# Fitting a minibinder to a bacterial CHC2-type zinc finger protein

A surface that mixes oily and charged groups poses a chemical problem. Covering its hydrocarbon is favorable, but any polar group covered along with it gives up water and needs a new partner. Our target, a bacterial CHC2-type zinc finger domain-containing protein, presents such a mixture across helices, strands and loops.

The target sequence, possibly one domain of the full protein: MTFDRTKLPDPATYFDGEGLTLKGRGEWRTTACTFHDGSDSMRINVRNGAWVCMACGAKGGDVLAYHMEAHGLEFVDTAKALGAWVDDGKPHREQKPAPLPPRAALQVIGFEATLAAVAAANVAHGRALTEPDRFRLLTAAARINRLVEAYA

The starting 65-residue minibinder: MSELIRFLDEPPKPGMNPEEYIERAFDIMEKYGLADDLTDPLKSFFKNNYPFLYDDFLEVLRRRQ

Predicted structure:
Amino acid sequence: MTFDRTKLPDPATYFDGEGLTLKGRGEWRTTACTFHDGSDSMRINVRNGAWVCMACGAKGGDVLAYHMEAHGLEFVDTAKALGAWVDDGKPHREQKPAPLPPRAALQVIGFEATLAAVAAANVAHGRALTEPDRFRLLTAAARINRLVEAYA
Amino acid sequence: MSELIRFLDEPPKPGMNPEEYIERAFDIMEKYGLADDLTDPLKSFFKNNYPFLYDDFLEVLRRRQ
Repeated sequence: MTFDRTKLPDPATYFDGEGLTLKGRGEWRTTACTFHDGSDSMRINVRNGAWVCMACGAKGGDVLAYHMEAHGLEFVDTAKALGAWVDDGKPHREQKPAPLPPRAALQVIGFEATLAAVAAANVAHGRALTEPDRFRLLTAAARINRLVEAYA
Repeated sequence: MSELIRFLDEPPKPGMNPEEYIERAFDIMEKYGLADDLTDPLKSFFKNNYPFLYDDFLEVLRRRQ
């Protein structure tokens, strides 16, 4: 018996089955974080299953990693639960969840940085930051710093 | 909250018209005089976060030049 990554469920289908409502249309969707009870802090990549909470730093590179963390399961039990533990009769090599790719982290950072640029442009044109703008920018900085800490 | 920040922070809704969605981003930029500063940042934003809208962004940009 071995892990077969091609048998992992589709990410959008998997997360829907976990009771998460994925918001958005892009490759990265927004949903609640069950790890710290955040309402809109989790980012999920529907192409590959990567996930990162911008508030608490919980992260992983695939749906297997998410299922391990969310349900407190070991690798083999998780692979069985997701239907990815199969008998192929071949030697086994890499049996671990995928890490969060650096490109995915940079993509998230780029999103937050664009919002900061919008705020800066408004200030340069004489518009004061509103209280919600200030809070959103502080959140953006915190999210970026969480990603930095995750790679430290 | 800034109208442009709110617009960008909300994901596109299912079934939205791509061209109209992008036209609205340009309309907001022009309303607040931000187009000179933010057109290139938004070009990259759509390329990186919503690549399925990138060609619509370039087309609207071309028509407004």

All structures here are models, and effects on binding are predicted from them, not measured. Each candidate is compared with the baseline, the best design so far. Replacements are always in the binder, and they come in pairs, which limits what we can attribute to either one.

## p.Asp9Glu and p.Tyr50Arg

What comes of a longer acid in the first helix and an arginine in a loop? The candidate ranks about the same, so the baseline stays. Glu9 preserves the salt bridge to target Arg136 but loses Asp9's contact with Leu115. Tyr50 only grazes target Phe111, and Arg50 finds no lasting partner. Binder Asn49 gains a hydrogen bond to the target's Gln107 backbone.

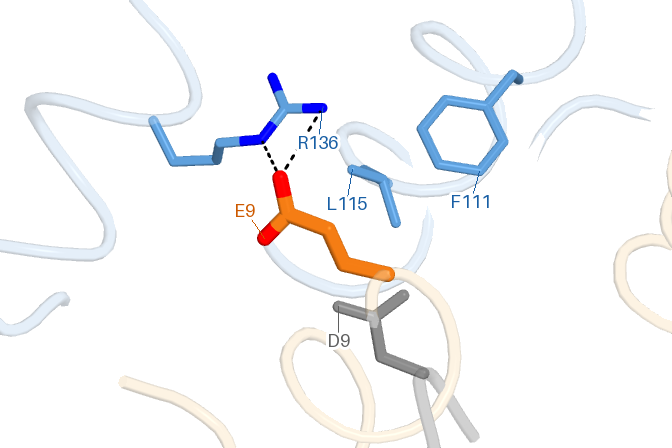
Here p.Asp9Glu appears with target Phe111, Leu115 and Arg136, the old side chain in gray, the new in orange and target residues in blue. Here and below, any dashes link polar atoms that lie close in one sampled model; the description keeps to bonds found in a majority of the models.

## p.Ser2Tyr and p.Phe45Asp

How does a ring near the N-terminus combine with an acid in the third helix? The predicted effect is strongly negative, and the model cannot place the binder reliably. In the baseline, Ser2 hydrogen-bonds to target Asn122 and, through its backbone, Asp133. Phe45 rests against target Phe111 and Thr114, where a carboxylate would probably be costly to bury.

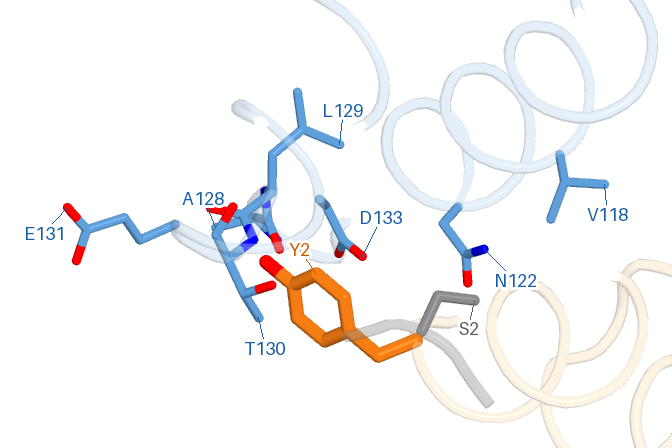
The p.Ser2Tyr variant is laid onto the baseline pose near target Asn122 and Asp133.

## p.Ser2Glu and p.Pro12Lys

What about adding charges at two loop positions? This pair is predicted to impair binding. Glu2 retains the hydrogen bonds to target Asn122 and Asp133, while Lys12 brushes target Met54, Ala55 and Cys56, where proline had no stable contact. Binder Asp9 loses target Leu115, but the contacts offer no clear explanation.

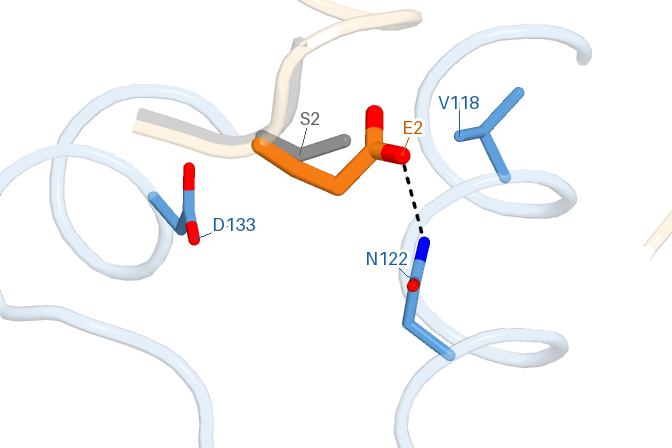
The p.Ser2Glu site is shown with target Val118, Asn122 and Asp133, the old binder laid onto the new pose.

## p.Met1Gln and p.Ile5Thr

What if the N-terminus and first helix become more polar? The modelled interaction gets stronger, and both replacements enter the baseline. Gln1 lies against target Pro132 and Asp133, whereas Met1 met Pro132 and Arg136. Ile5 sat against target Val118 and Ala119; Thr5 only skims Leu115, Val118, Asp133 and Arg136. Binder Asp9 also loses target Leu115. Polar side chains may suit this charged edge, though the contacts alone do not explain the gain.

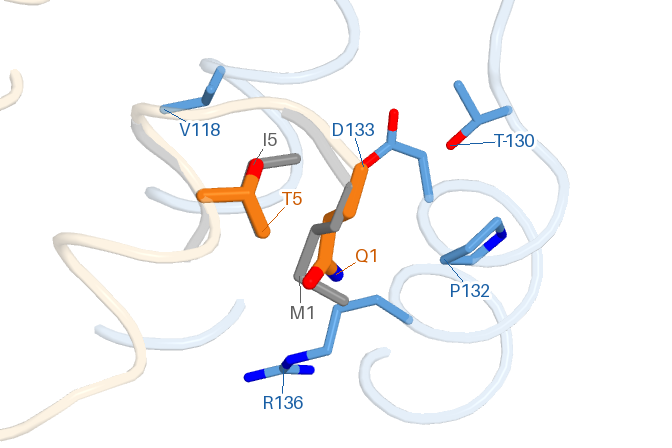
Both p.Met1Gln and p.Ile5Thr appear near target Val118, Pro132, Asp133 and Arg136, the old binder laid onto the new pose.

## p.Gln1Ala and p.Phe52Val

How do smaller side chains fare at the N-terminus and in the fourth helix? The candidate ranks worse. Phe52 nestles among target Trp28, Arg43, Val52 and Met54, with a backbone hydrogen bond to Arg43. After the replacements the binder shifts: its Val52 meets target Arg25 instead, and its Pro51 leaves target Trp28. Ala1 gives up target Pro132 and only glances off Thr130 and Asp133. Valine is plausibly too small to fill the ring's place.

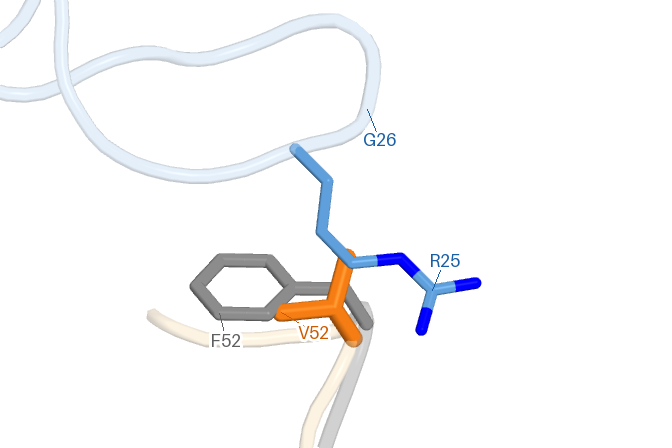
The p.Phe52Val site is shown with target Arg25 and Gly26, the old binder laid onto the new pose.

## p.Thr5Trp and p.Pro51His

What do rings bring to the first and fourth helices? By the model, this candidate is much less likely to bind, and its position is uncertain. Tryptophan may crowd the spot near target Leu115 and Val118 that Thr5 lightly touches. Histidine also removes the rigid proline that leans on target Trp28.

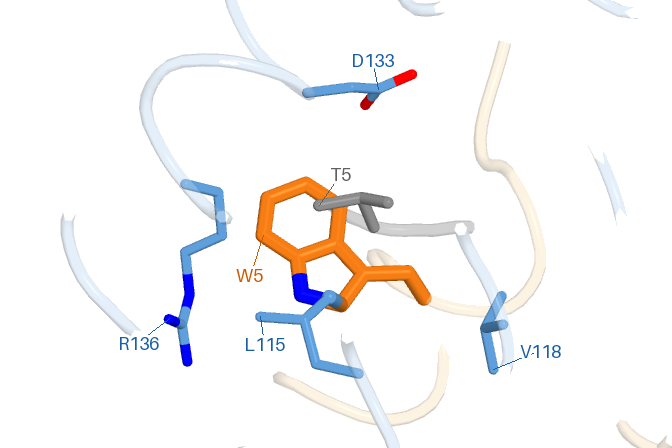
The p.Thr5Trp site is shown with target Leu115, Val118, Asp133 and Arg136.

## p.Ser2Asp and p.Gly33Thr

What happens with an acid and a branched residue in separate loops? The pair ranks far worse, with no dependable binding geometry. Asp2 would put negative charge near target Asp133. Gly33 hydrogen-bonds to target His125 through its backbone, perhaps using a conformation that is difficult for residues with side chains.

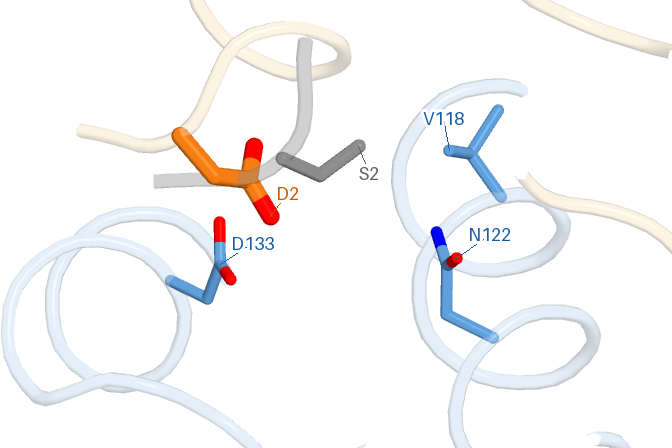
The p.Ser2Asp variant is laid onto the baseline pose near target Val118, Asn122 and Asp133.

## p.Gln1Asn and p.Gly33Leu

And a shorter N-terminal amide, with leucine in place of that glycine? The predicted effect is sharply negative, leaving the arrangement unresolved. Asn1 has less reach toward target Pro132 and Asp133. Threonine and leucine at binder position 33 both accompany large losses, consistent with a need for glycine near target His125, although neither is tested alone.

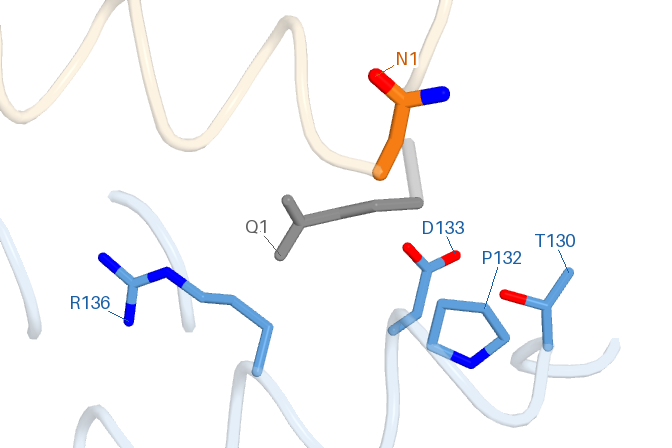
The p.Gln1Asn site is shown with target Thr130, Pro132, Asp133 and Arg136.

## p.Ser2Ala and p.Leu8Phe

What follows from removing the N-terminal loop's hydroxyl and enlarging a leucine in the first helix? Predicted binding suffers greatly, and no convincing complex emerges. Alanine has no side-chain group to hydrogen-bond with target Asn122. Leu8 fits against target Leu115, and a broad, rigid ring may match that surface less well despite being hydrophobic.

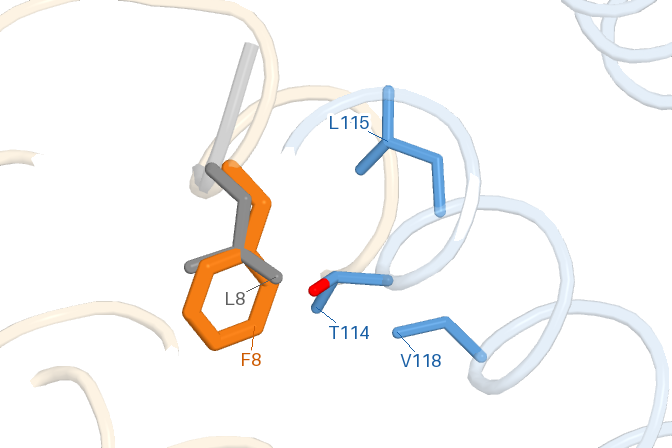
The p.Leu8Phe variant is laid onto the baseline pose near target Thr114, Leu115 and Val118.

## p.Pro14Val and p.Pro51Phe

How does the binder respond to exchanging prolines in a loop and the fourth helix? The modelled interaction gets weaker. Pro14 lies against target Cys56 and Gly57, whereas Val14 contacts Asp40 and makes a backbone hydrogen bond to it. Phe51 keeps the contact with target Trp28. Losing proline's backbone restraint at either position could be the cost.

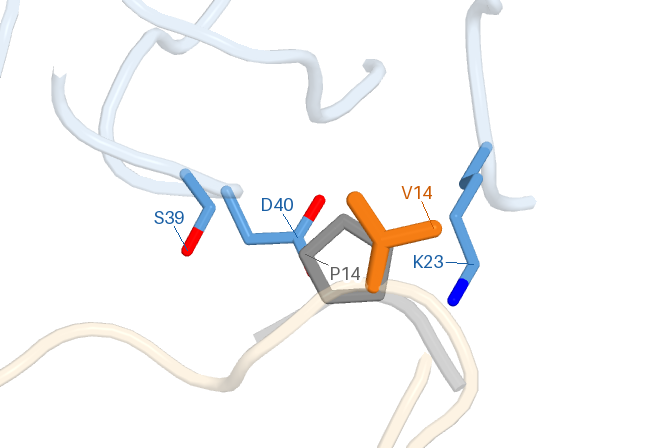
The p.Pro14Val site is shown with target Lys23, Ser39 and Asp40, the old binder laid onto the new pose.

## p.Pro18Phe and p.Asn49Asp

What about a ring in the second helix and an acid in the third? These are predicted to impair binding severely, and the model settles on no trustworthy placement. Pro18 makes light contact with target Arg43 and Met54, where phenylalanine might not fit. Asn49 sits against target Phe111, whose ring offers little to compensate a negative charge.

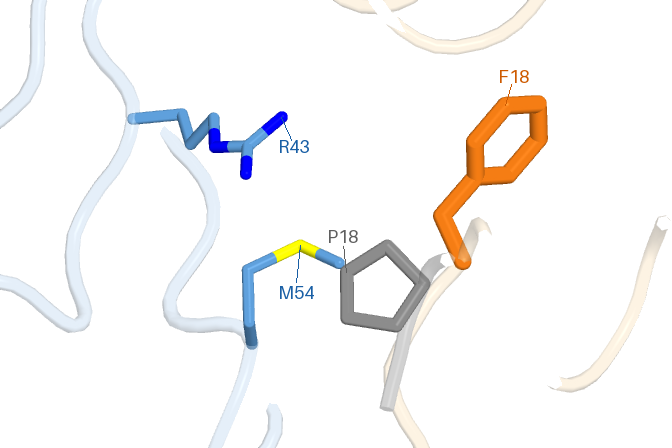
The p.Pro18Phe variant is laid onto the baseline pose near target Arg43 and Met54.

## p.Gly15Ala and p.Leu34Ala

What do alanines do in a loop and the third helix? The candidate ranks much worse, and its docking is unclear. Gly15 makes backbone-to-backbone hydrogen bonds with target Met54 and Ala55, which even a methyl group could disturb. Leu34 covers target Ala121, Asn122 and His125, a surface alanine would probably leave partly bare.

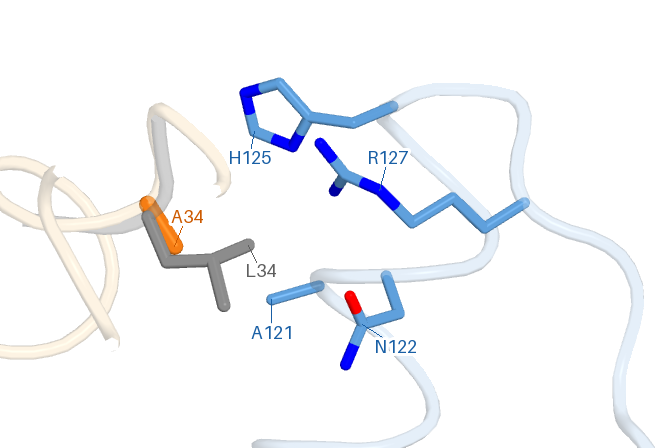
The p.Leu34Ala variant is laid onto the baseline pose near target Ala121, Asn122, His125 and Arg127.

## p.Tyr32Glu and p.Phe52Tyr

How does an acid in the second helix combine with an added hydroxyl in the fourth? The pair is predicted to improve binding, and both replacements join the baseline. Glu32 keeps the backbone hydrogen bond to target Arg127 and trades tyrosine's packing for a salt bridge. Tyr52 preserves phenylalanine's contacts with target Trp28, Arg43, Val52 and Met54. Elsewhere, binder Asp9 regains target Leu115, and binder Ser2 loses its bond to target Asn122. The new charge pairing is a plausible cause, but its share cannot be separated from tyrosine's.

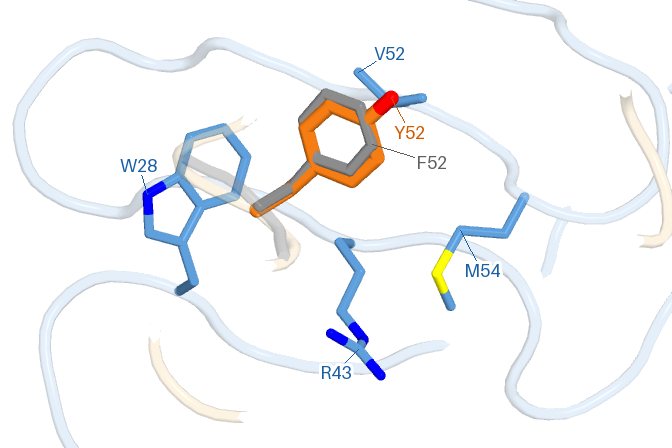
The p.Phe52Tyr site is shown with target Trp28, Arg43, Val52 and Met54.

## p.Leu34Gln and p.Phe45Gln

What if amides replace hydrophobic side chains in the third helix? The modelled interaction gets much weaker. Gln34 touches target Ala121 and hydrogen-bonds to Asn122, but loses His125. Gln45 stays against target Phe111 and Thr114, adding hydrogen bonds to Thr114 and the Gly110 backbone. Binder Ser2 recovers its bond to target Asn122, while binder Asp9 loses target Leu115. The new bonds probably fail to repay the cost of shedding water and giving up hydrophobic burial.

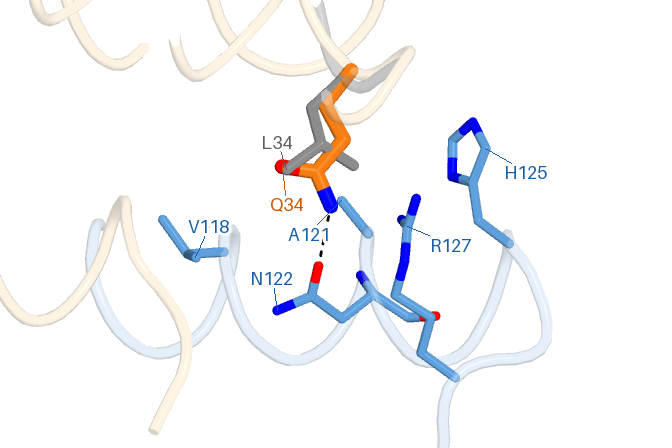
The p.Leu34Gln site is shown with target Ala121, Asn122 and His125, the old binder laid onto the new pose.

## p.Glu32Arg and p.Leu34Arg

How do arginines fare where the second helix gives way to the third? The predicted effect is heavily negative, with no reliable orientation. Arg32 would exchange the salt bridge to target Arg127 for likely repulsion. Arg34 brings another positive charge to the patch around target Ala121 that leucine covered.

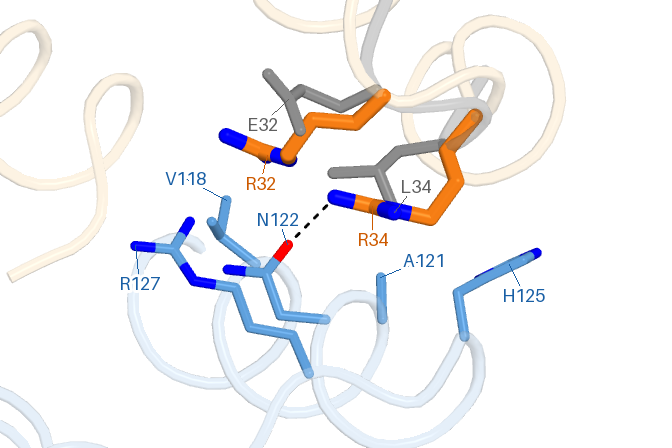
Both p.Leu34Arg and p.Glu32Arg appear near target Ala121, Asn122, His125 and Arg127.

## p.Asp9Trp and p.Phe45Gly

What happens when the first helix gains a ring and the third loses one? The candidate is far less likely to bind, by the model, which cannot seat it with confidence. Tryptophan cannot reproduce Asp9's salt bridge to target Arg136. Glycine leaves no side chain to cover target Phe111 and Thr114, and may also loosen the helix.

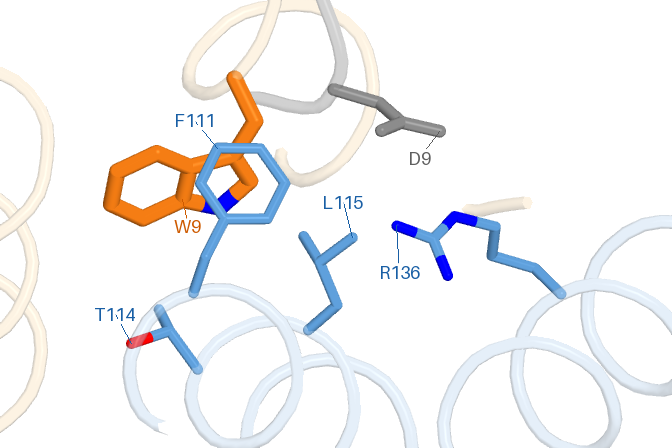
The p.Asp9Trp variant is laid onto the baseline pose near target Phe111, Leu115 and Arg136.

## p.Asp9Phe and p.Pro51Phe

What about phenylalanines in the first and fourth helices? The pair ranks far worse and yields no credible placement. Phe9 removes the acid facing target Arg136. Phe51 retained target Trp28 in an earlier, milder loss, which casts suspicion on position 9, though the baseline and partner replacement differ.

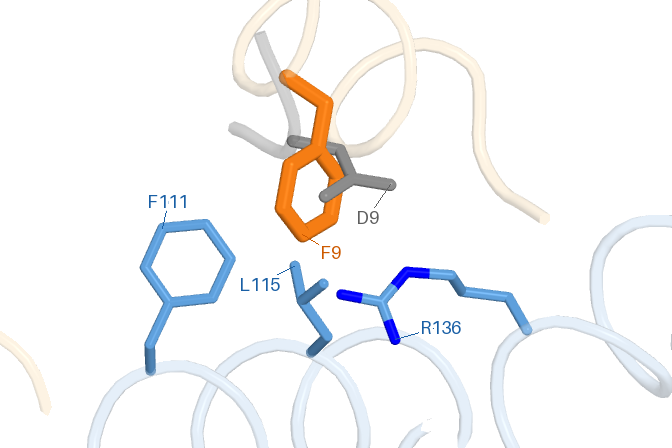
The p.Asp9Phe variant is laid onto the baseline pose near target Phe111, Leu115 and Arg136.

## p.Phe45Leu and p.Asn49Pro

How does the third helix take a leucine and a proline? Predicted binding falls steeply, and the complex is poorly defined. Both original residues contact target Phe111. Leucine stays hydrophobic but lacks the aromatic face, while proline removes a backbone hydrogen-bond donor and may distort the helix. Either could be responsible.

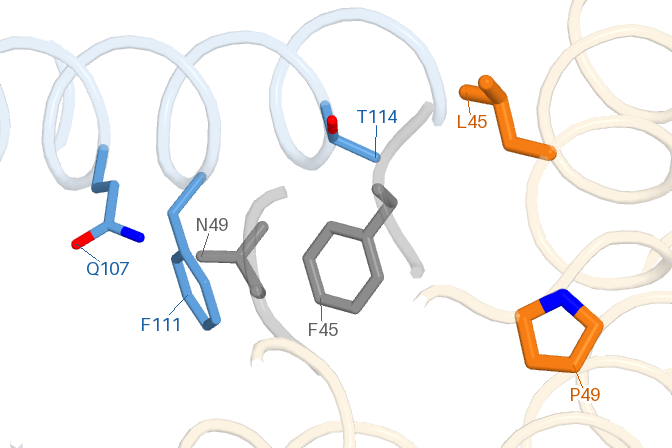
The variant with p.Phe45Leu and p.Asn49Pro is laid onto the baseline pose near target Gln107, Phe111 and Thr114.

## p.Ser2Lys and p.Asn49Trp

What comes of a base near the N-terminus and a large ring in the third helix? The modelled interaction gets far weaker. Lys2 loses serine's backbone hydrogen bond to target Asp133 and only brushes Thr130 and Asp133. Trp49 extends asparagine's contact with target Phe111 to Gln107 and Val108. The lost bond may matter, but the contacts do not readily explain so large a drop.

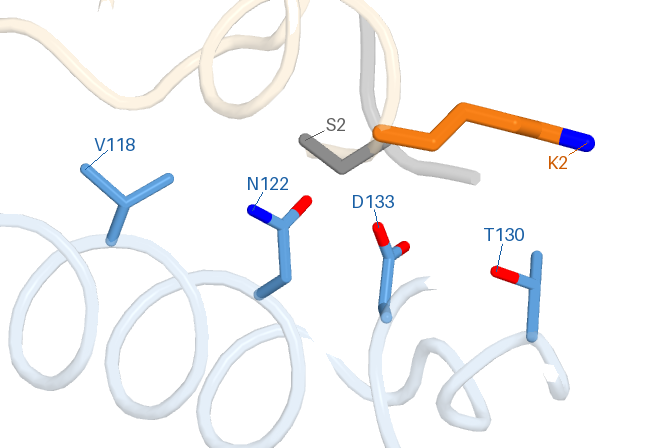
The p.Ser2Lys site is shown with target Val118, Asn122, Thr130 and Asp133.

## What this target wants from a binder

The best design carries p.Met1Gln, p.Ile5Thr, p.Tyr32Glu and p.Phe52Tyr. It ranks better than the start, and its modelled interface is confident.

Its sequence: QSELTRFLDEPPKPGMNPEEYIERAFDIMEKEGLADDLTDPLKSFFKNNYPYLYDDFLEVLRRRQ

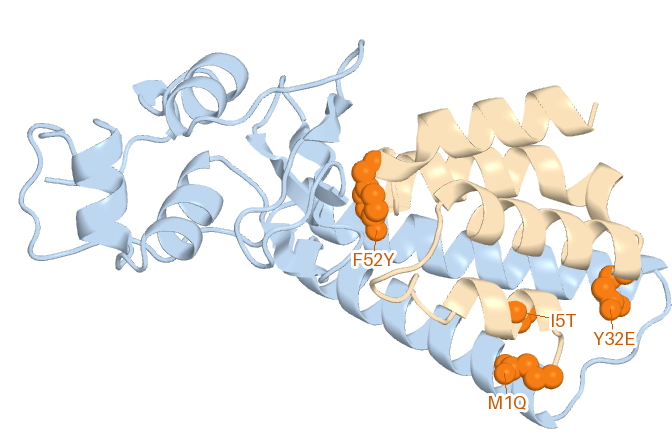
The final complex shows the target in pale blue and the binder in pale orange, with side chains that differ from the start as orange spheres.

The predictions favor hydrophobic coverage of the target's helical face. Binder Leu4 meets target Val118, Leu8 meets Leu115, Leu34 and Leu38 surround Ala121, and Phe45 covers Phe111 and Thr114. On the target's strands, they favor an aromatic residue at binder position 52, with Pro51 against target Trp28.

Around these patches, the favored design offers acids to arginines: binder Asp9 pairs with target Arg136, Glu32 with Arg127, and Asp56 with Arg43. Binder Asp37 hydrogen-bonds to target His125, and neutral Asn49 lies beside target Phe111. The binder's N-terminal end does best with polar, uncharged Gln1, Ser2 and Thr5. Its loops retain Gly33, along with Pro14 and Gly15 against the target loop around Ala55.

With the caution that every replacement has a partner, the predictions argue against small or polar residues at binder positions 34 and 45, rings at 9, positive charge facing target Arg127, and replacing Ser2 or the loop glycines. Extra hydrogen bonds appear to be a poor trade for hydrophobic coverage on this target.